# Shaping a minibinder against a HEPN domain-containing protein

The starting design is a 90-residue minibinder that lays two helices against a mostly helical surface of its target, a HEPN domain-containing protein. All structures and binding changes described here are computed predictions, not measurements.

Target sequence: MFENFIKTGKVRKSEADKALAKSLIEMSQIHLDFASSIQITEKNASPLLVNYYESLREICEAICSLQGYKVYSHEAFTAYLNEQLKEERLAEKFDRLRKLRNGINYYGKQVSKEETQTSAEEIKQIIKELKEKYLKNLF

Starting design: QLSKKERKKRKRAFFKNFSQFFDLLKDQAKNDGKKSHKQLKKEISGLESRIKAFEEFDDDDDDDDDDEFDYLLEEARKILAALKRKARRQ

Here is the predicted structure of the unmutated complex.
């Protein structure tokens, strides 16, 4: 699976980029803090979920950058988490969140306040776990 | 330190999600003032940090003229000013 993204150009090998990883971690925190500062309502639930998702995606990109991978498809992050990191549970959660975000951005999906509340808490926990396991030396 | 190429990539990524960010900003600005002073200051701080981070990826390169980017950043600054004025009234 992940090898197929490399073969199709959706993932490229490069030199490990610690500076880019640090920048992505910082940007992820800024996006997460911004999203967390906003009270969730039925009217803002959908765009707020997309903002939370972006913070998670940036953490995944940071981890890949440390390993010398430039990723151009969000699906490749699912494969990376599952195959390279052996994080099957986190990969499943990321993939569901990715599909939900795509539904919002590209297919007019609207999510409830409750769904964004649940997803936001899930995103915070995934970010915490990934940072502790794979980004600890960059804090 | 990001290269010029990476900074452009970050600007485009920010713009791709900016409509969702902008919808949130407009919702914040239109809220009918039932927010506590503490909640309003929290929202101001979050927006300030995001604008500042975005500005730090902006370069002074004269050849990089992205009118949509500048428009959206200016709109975010206007909304921040409106939130600050609302906070002073409380």
């Amino acid at each position: 699976m992940f090898e197929n993204f490399i073969k199709t150009g959706k993932v490229r090998k490069s030199e490990a980029d610690k500076a880019l990883a640090k920048s992505l971690i910082e940007m992820s925190q800024i996006h997460l803090d911004f999203a967390s500062s906003i009270q969730i309502t039925e009217k803002n639930a959908s765009p707020l979920l997309v903002n939370y998702y972006e913070s998670l995606r940036e953490i995944c990109e940071a981890i890949c950058s440390l390993q010398g991978y430039k990723v151009y498809s969000h699906e490749a992050f699912t494969a990376y988490l599952n195959e390279q990191l052996k994080e099957e549970r986190l990969a499943e959660k990321f993939d569901r969140l990715r599909k939900l975000r795509n539904g919002i951005n590209y297919y007019g999906k609207q999510v409830s306040k409750e769904e964004t509340q649940t997803s936001a808490e899930e995103i915070k926990q995934i970010i915490k776990e990934l940072k502790e396991k794979y980004l600890k030396n960059l804090f | 330190q990001l290269s010029k190429k990476e900074r452009k990539k970050r600007k485009r990524a920010f713009f791709k999600n900016f409509s969702q960010f902008f919808d949130l900003l407009k919702d914040q600005a239109k809220n009918d003032g039932k927010k506590s002073h503490k909640q309003l200051k929290k929202e101001i701080s979050g927006l300030e940090s995001r604008i500042k981070a975005f500005e730090e990826f902006d370069d002074d390169d004269d050849d990089d003229d992205d009118d949509e980017f500048d428009y959206l950043l200016e709109e975010a600054r206007k909304i921040l000013a409106a939130l600050k004025r609302k906070a002073r009234r409380q």

Helix 1 of the binder runs from target L24 and E61, past target E54, to target N44 and P47. Helix 2 lies along target S37, F34, I30 and M27. Both helices touch target F34. Throughout, target residues are labelled as such, and all others belong to the binder. Each design is made from the running best, initially the starting design, and compared with it.

## The middle of helix 1 and its neighbours

Design 1 is F21L/L25T, replacing two helix 1 residues that pack on target F34. The likely result is a large loss in affinity. The variant has no reliable modelled pose. Both substitutions reduce the nonpolar surface available to the target's ring, but their effects cannot be separated.

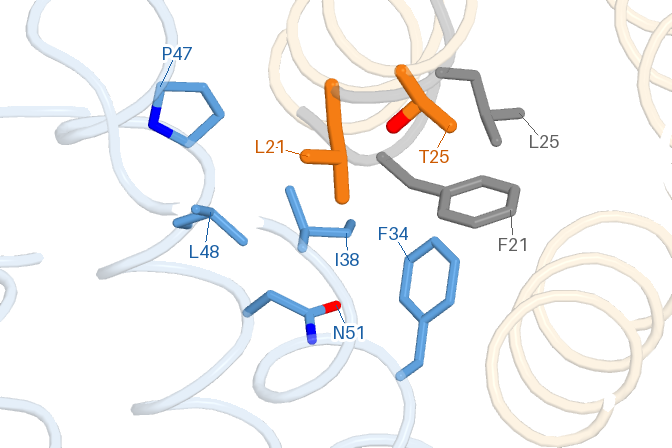
F21L/L25T near target F34, I38 and L48, with old side chains gray, new ones orange and target residues blue. Only one of the repeated predictions is pictured each time, with dashes for its possible hydrogen bonds; the text goes by what most predictions agree on, which may be fewer bonds.

Design 2 is K9L/D27E. K9 only grazes target Y72, while D27 hydrogen-bonds to target N44. The pair may render the binder far less potent than the running best. No dependable placement emerges. Glutamate keeps the charge but reaches farther, which could spoil the hydrogen bond, although K9L may also contribute.

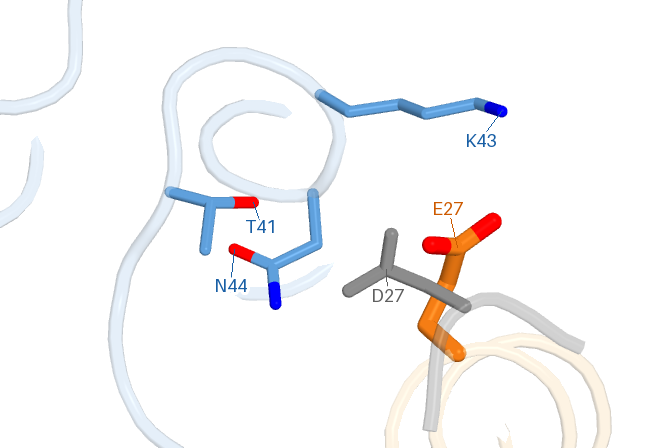
D27E beside target T41, K43 and N44.

Design 3 is K16D/D27L. K16 hydrogen-bonds to target Y106 and lies near the like charge of target R101, and D27 bonds to target N44. Against the running best, predicted binding is much weaker, and the pose is uncertain. Aspartate might seem a good partner for arginine, but any benefit may be outweighed by disturbing two hydrogen bonds.

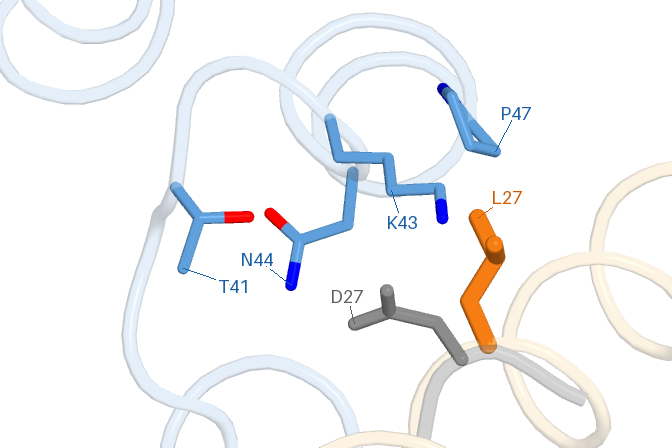
D27L beside target K43, N44 and P47.

## The flanks of the interface

Design 4 is R10F/L47F. R10 packs on target L24 and forms a salt bridge with target E61, while L47, in helix 2, packs on target F34. This is probably a gain in affinity. F10 gives up the salt bridge but covers target L20, S23 and L24, and F47 reaches target I38 as well as target F34. Broader nonpolar packing plausibly explains the gain, and both substitutions are carried forward.

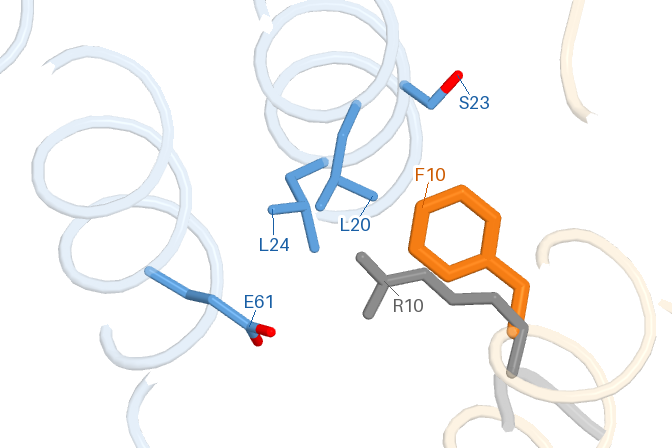
R10F among target L20, S23, L24 and E61.

Design 5 is E43A/F57Y, both in helix 2. E43 packs on target I38 and hydrogen-bonds to the backbone of target Q39, and F57 rests on target M27. These substitutions are expected to make the binder much less potent. Its position becomes unclear. Alanine cannot make the side-chain hydrogen bond, and tyrosine adds a hydroxyl near a nonpolar contact, so either could be costly.

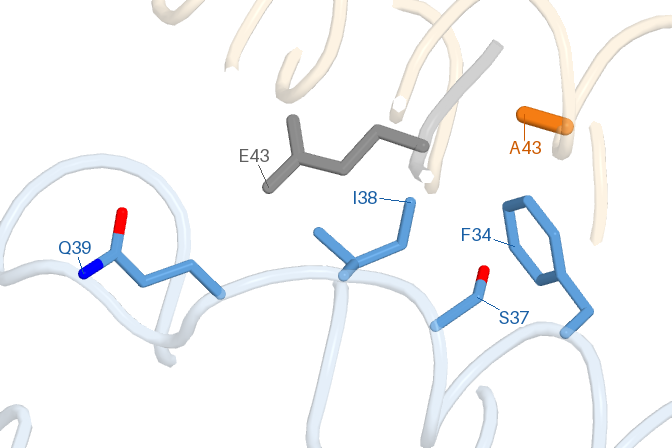
E43A near target S37, I38 and Q39, overlaid on the earlier design's pose.

Design 6 is E6D/A13R/Q90F. E6 sits near the like charge of target D17, while A13 and the terminal Q90 make no lasting target contact. Modelled binding is far weaker than for the running best. D6 remains near target D17, and F90 finds no steady partner. R13 forms a salt bridge with target E61 but also approaches the positive target R57. These contacts do not explain so large a drop.

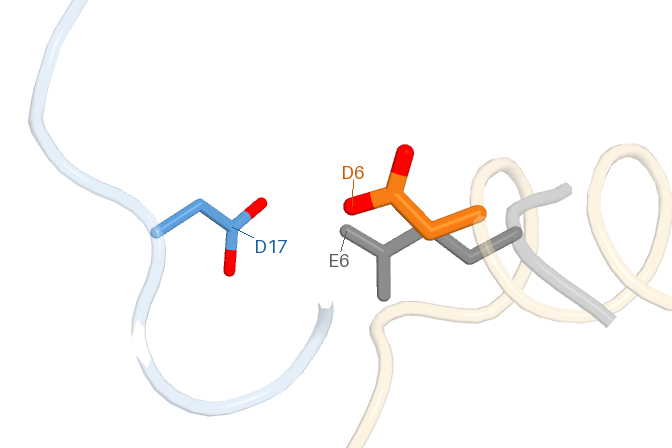
E6D beside target D17.

## The central patch and its polar border

Design 7 is F21L/L24A. F21 packs on target F34, and L24 spans target F34, N44, P47 and L48. The prediction is a loss in affinity. L21 now touches target F34, P47, L48 and N51, while A24 keeps only target N44, and Q20 loses its packing on target P47 and V50. Shrinking two neighbouring side chains may leave this patch less well filled in this setting.

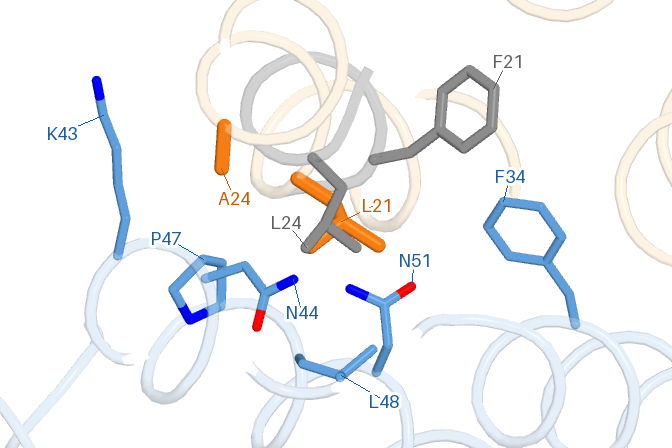
F21L/L24A among target F34, N44, P47, L48 and N51.

Design 8 is F21Y/R50K. F21 rests on target F34, while R50 packs on target H31 and F34 and hydrogen-bonds to target N51. Together they may leave the binder far less potent. No trustworthy pose is found. Both changes look conservative, but tyrosine brings a hydroxyl to a nonpolar patch, and lysine keeps a charge there with fewer hydrogen-bonding options than arginine.

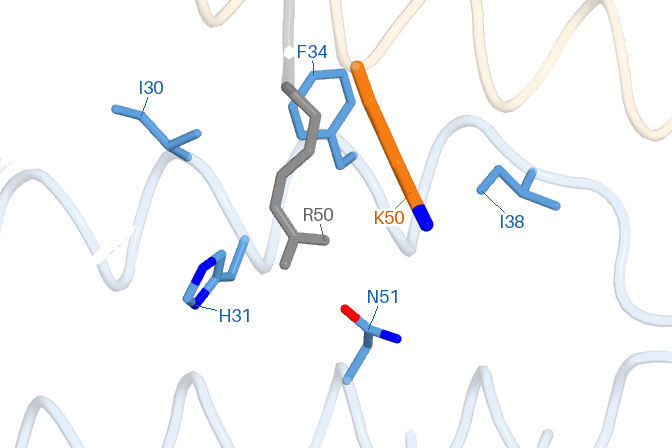
R50K near target H31, F34 and N51.

Design 9 is F14I/N17H, both in helix 1. In the running best, F14 packs on target M27, and N17 both packs on and hydrogen-bonds to target E54. Computed binding is much weaker, with no settled placement. Isoleucine lacks the reach of the ring, and histidine may be too bulky for asparagine's site.

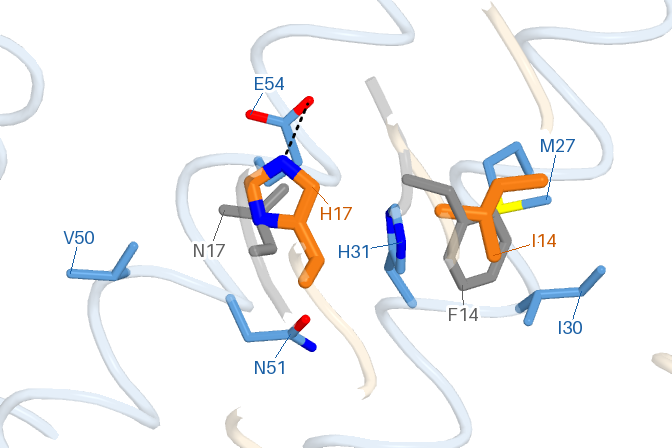
F14I/N17H near target M27, H31, N51 and E54.

Design 10 is F14Q/F57L, changing two rings, one from each helix, that pack on target M27. A large loss in affinity is likely. The binder cannot be placed with confidence. Methionine packs well against aromatic faces, and removing both rings may weaken that contact or the packing between the helices.

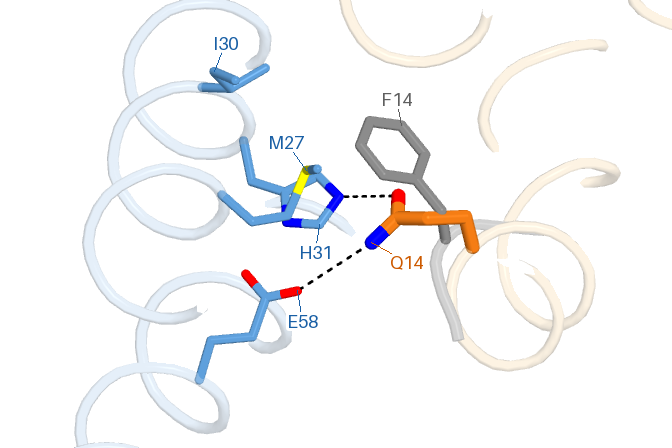
F14Q near target M27, I30 and H31.

Design 11 is D23L/E43H. D23 has no persistent target contact in the running best, whereas E43 touches target I38 and bonds to the backbone of target Q39. The pair is predicted to make the binder far less potent. The pose is again unresolved. Together with design 5, this suggests that glutamate suits position 43, though neither design changes it alone.

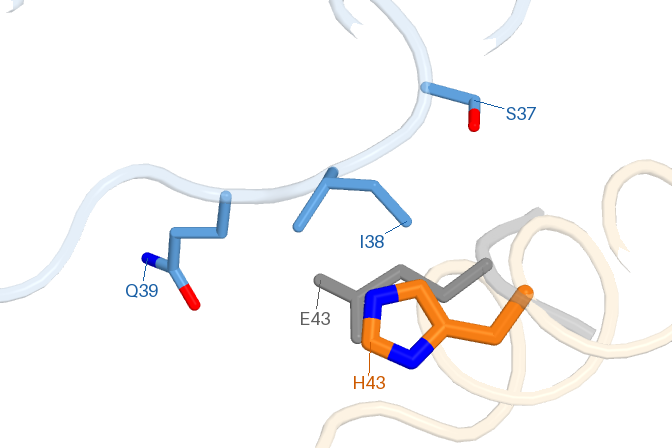
E43H near target S37, I38 and Q39, overlaid on the earlier design's pose.

Design 12 is K16L/L24V. K16 lies near the positive target R101, and L24 packs on target F34, N44, P47 and L48. Relative to the running best, expected binding is much weaker, and no clear pose results. Removing a possible repulsion is evidently not enough. Valine's branching near the backbone suits a helix poorly, although the loss of lysine could also matter.

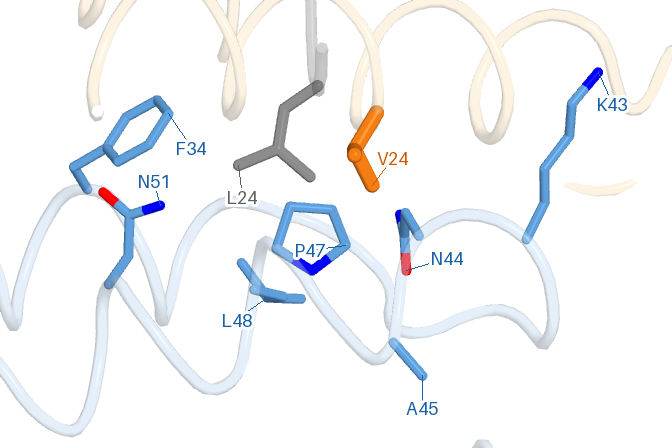
L24V near target F34, N44, P47 and L48, overlaid on the earlier design's pose.

## Around target H31, F34 and E61

Design 13 is E6D/R50M. E6 is near the negative target D17, and R50 packs on target H31 and F34 while bonding to target N51. Affinity probably rises. D6 just brushes target L20, and M50 packs on target F34 without the hydrogen bond. Nearby, F18 gains contacts with target H31, F34 and N51. A neutral, flexible methionine may suit this patch and make room for that ring, although its effect is not isolated. Both substitutions join the running best.

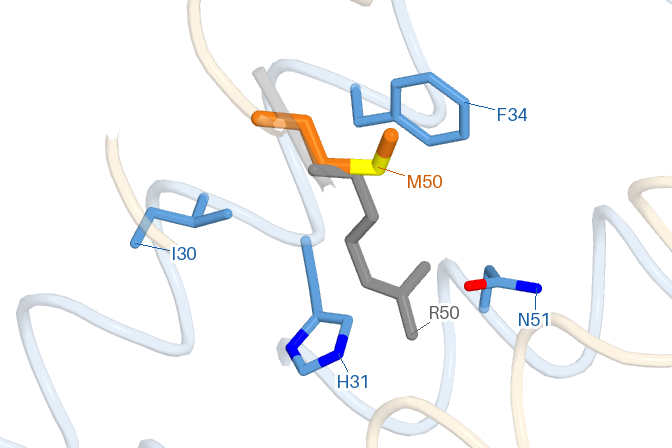
R50M near target H31, F34 and N51.

Design 14 is A13R/F21L. A13 has no steady partner, while F21 by now contacts target F34, I38, P47, L48 and N51. The substitutions may render the binder more potent than the running best. R13 forms a salt bridge with target E61 despite the nearby target R57. L21 retains target F34, P47 and L48, and F14 gains packing on target M27 and H31. The bridge may help, but both substitutions appeared earlier in designs predicted to bind more weakly, so their value seems to depend on context. Both are carried forward.

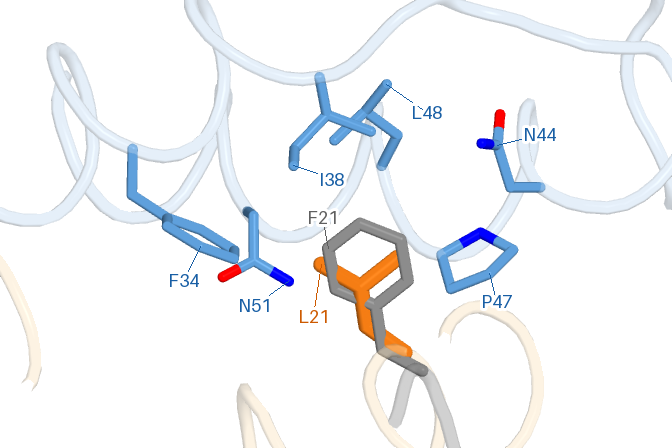
F21L among target F34, P47 and L48.

Design 15 is N17H/M50R/A53V. N17 packs on target E54 and makes a backbone hydrogen bond with target N51. M50 touches target F34, and A53 touches target I30. Predicted binding is far weaker than for the running best, with no reliable pose. Histidine at 17 accompanies a steep drop for the second time, but the returning charge at 50 or the extra bulk at 53 could share the responsibility.

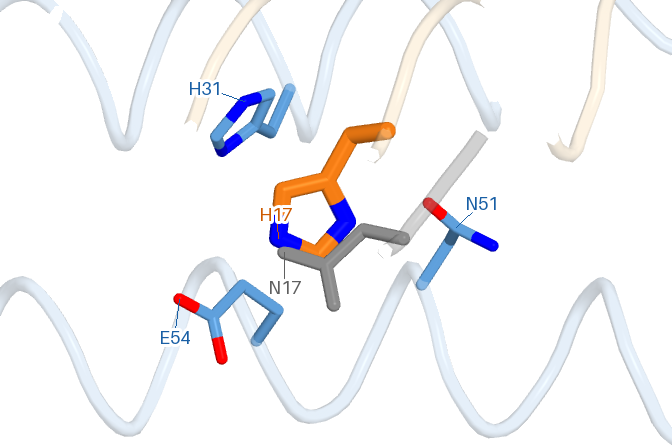
N17H near target H31, N51 and E54.

Design 16 is R13K/F22M. R13 pairs with target E61 close to target R57, and F22 packs on target F34. This is probably a loss in affinity. K13 keeps the salt bridge, but M22 has no steady target contact. F14 also loses target M27 and H31, and Q28 loses a hydrogen bond to target T41. With the charge pairing preserved, lost packing is the more apparent explanation, though not a proven one.

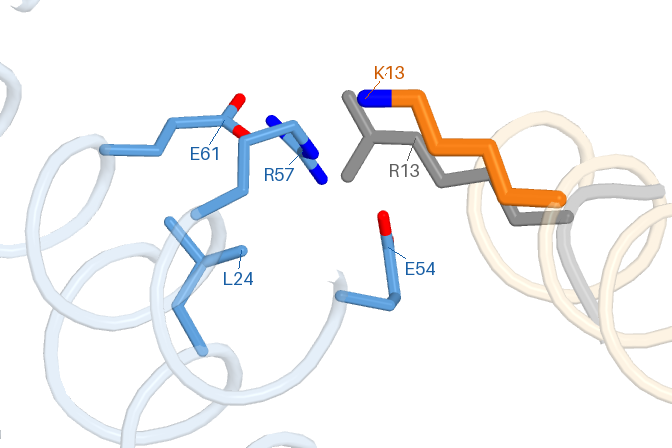
R13K near target E54, R57 and E61.

Design 17 is F18Y/L24A/G46A. F18 packs on target H31 and F34, L24 now touches only target N44 and P47, and G46 skims target F34 and S37. The three together may make the binder more potent. Y18 hydrogen-bonds to target H31 and packs on target H31, F34 and N51. A46 adds packing on target F34, and alanine generally stabilizes a helix relative to glycine. A24 retains target N44, while D27 gains a salt bridge with target K43. These additions plausibly offset the smaller side chain at 24, which has less packing to give up than in design 7. All three substitutions are kept.

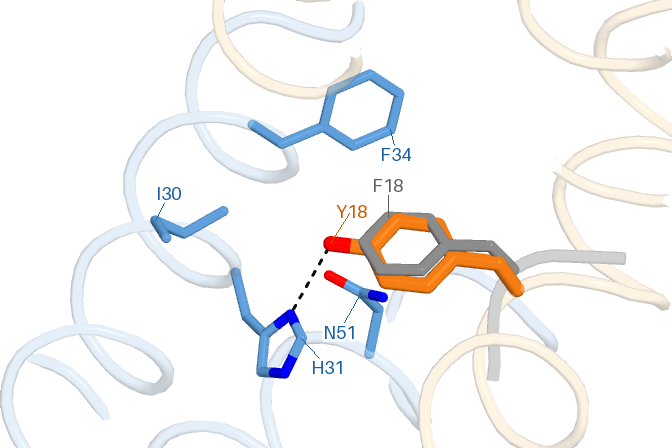
F18Y among target I30, H31, F34 and N51.

## The interface as a whole

Design 17 is the best overall, carrying E6D/R10F/A13R/F18Y/F21L/L24A/G46A/L47F/R50M. It is predicted to bind far more strongly than the starting design, and its modelled interface is confident.

Final design: QLSKKDRKKFKRRFFKNYSQLFDALKDQAKNDGKKSHKQLKKEISAFESMIKAFEEFDDDDDDDDDDEFDYLLEEARKILAALKRKARRQ

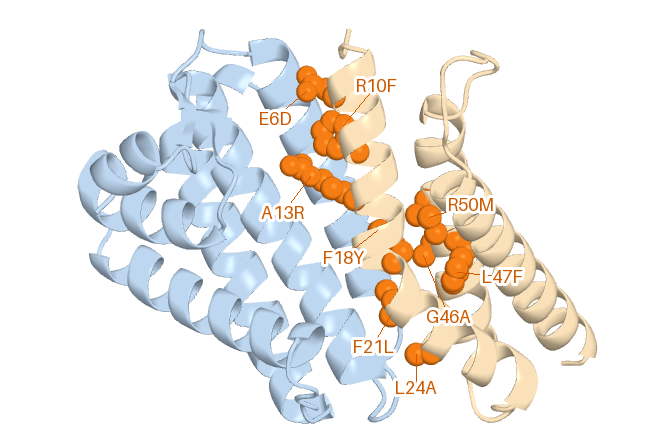
The final complex, with the target pale blue, the binder pale orange and side chains that differ from the start shown as orange spheres.

The predictions favor a largely nonpolar enclosure for target F34, built from Y18, L21, F22 and L25 in helix 1 and A46, F47 and M50 in helix 2. They also favor aromatic cover beside it: F10 over target L20, S23 and L24, and F54 and F57 against target M27. Smaller side chains at 21 and 24 can work, depending on their surroundings.

Around this core, the favored polar residues have specific partners. Y18 bonds to target H31, N17 to target E54, Q28 to target T41 and N44, and E43 to the backbone of target Q39. R13 pairs with target E61, and D27 with target K43.

The predictions argue against histidine at 17, a positive charge at 50, added hydroxyls at 21, 25 or 57, and loss of the rings at 14, 22 or 57. They also favor leaving K16, D27 and E43 in place. Because every design combines substitutions, these preferences are inferences, and they apply best to the combinations in which they arose.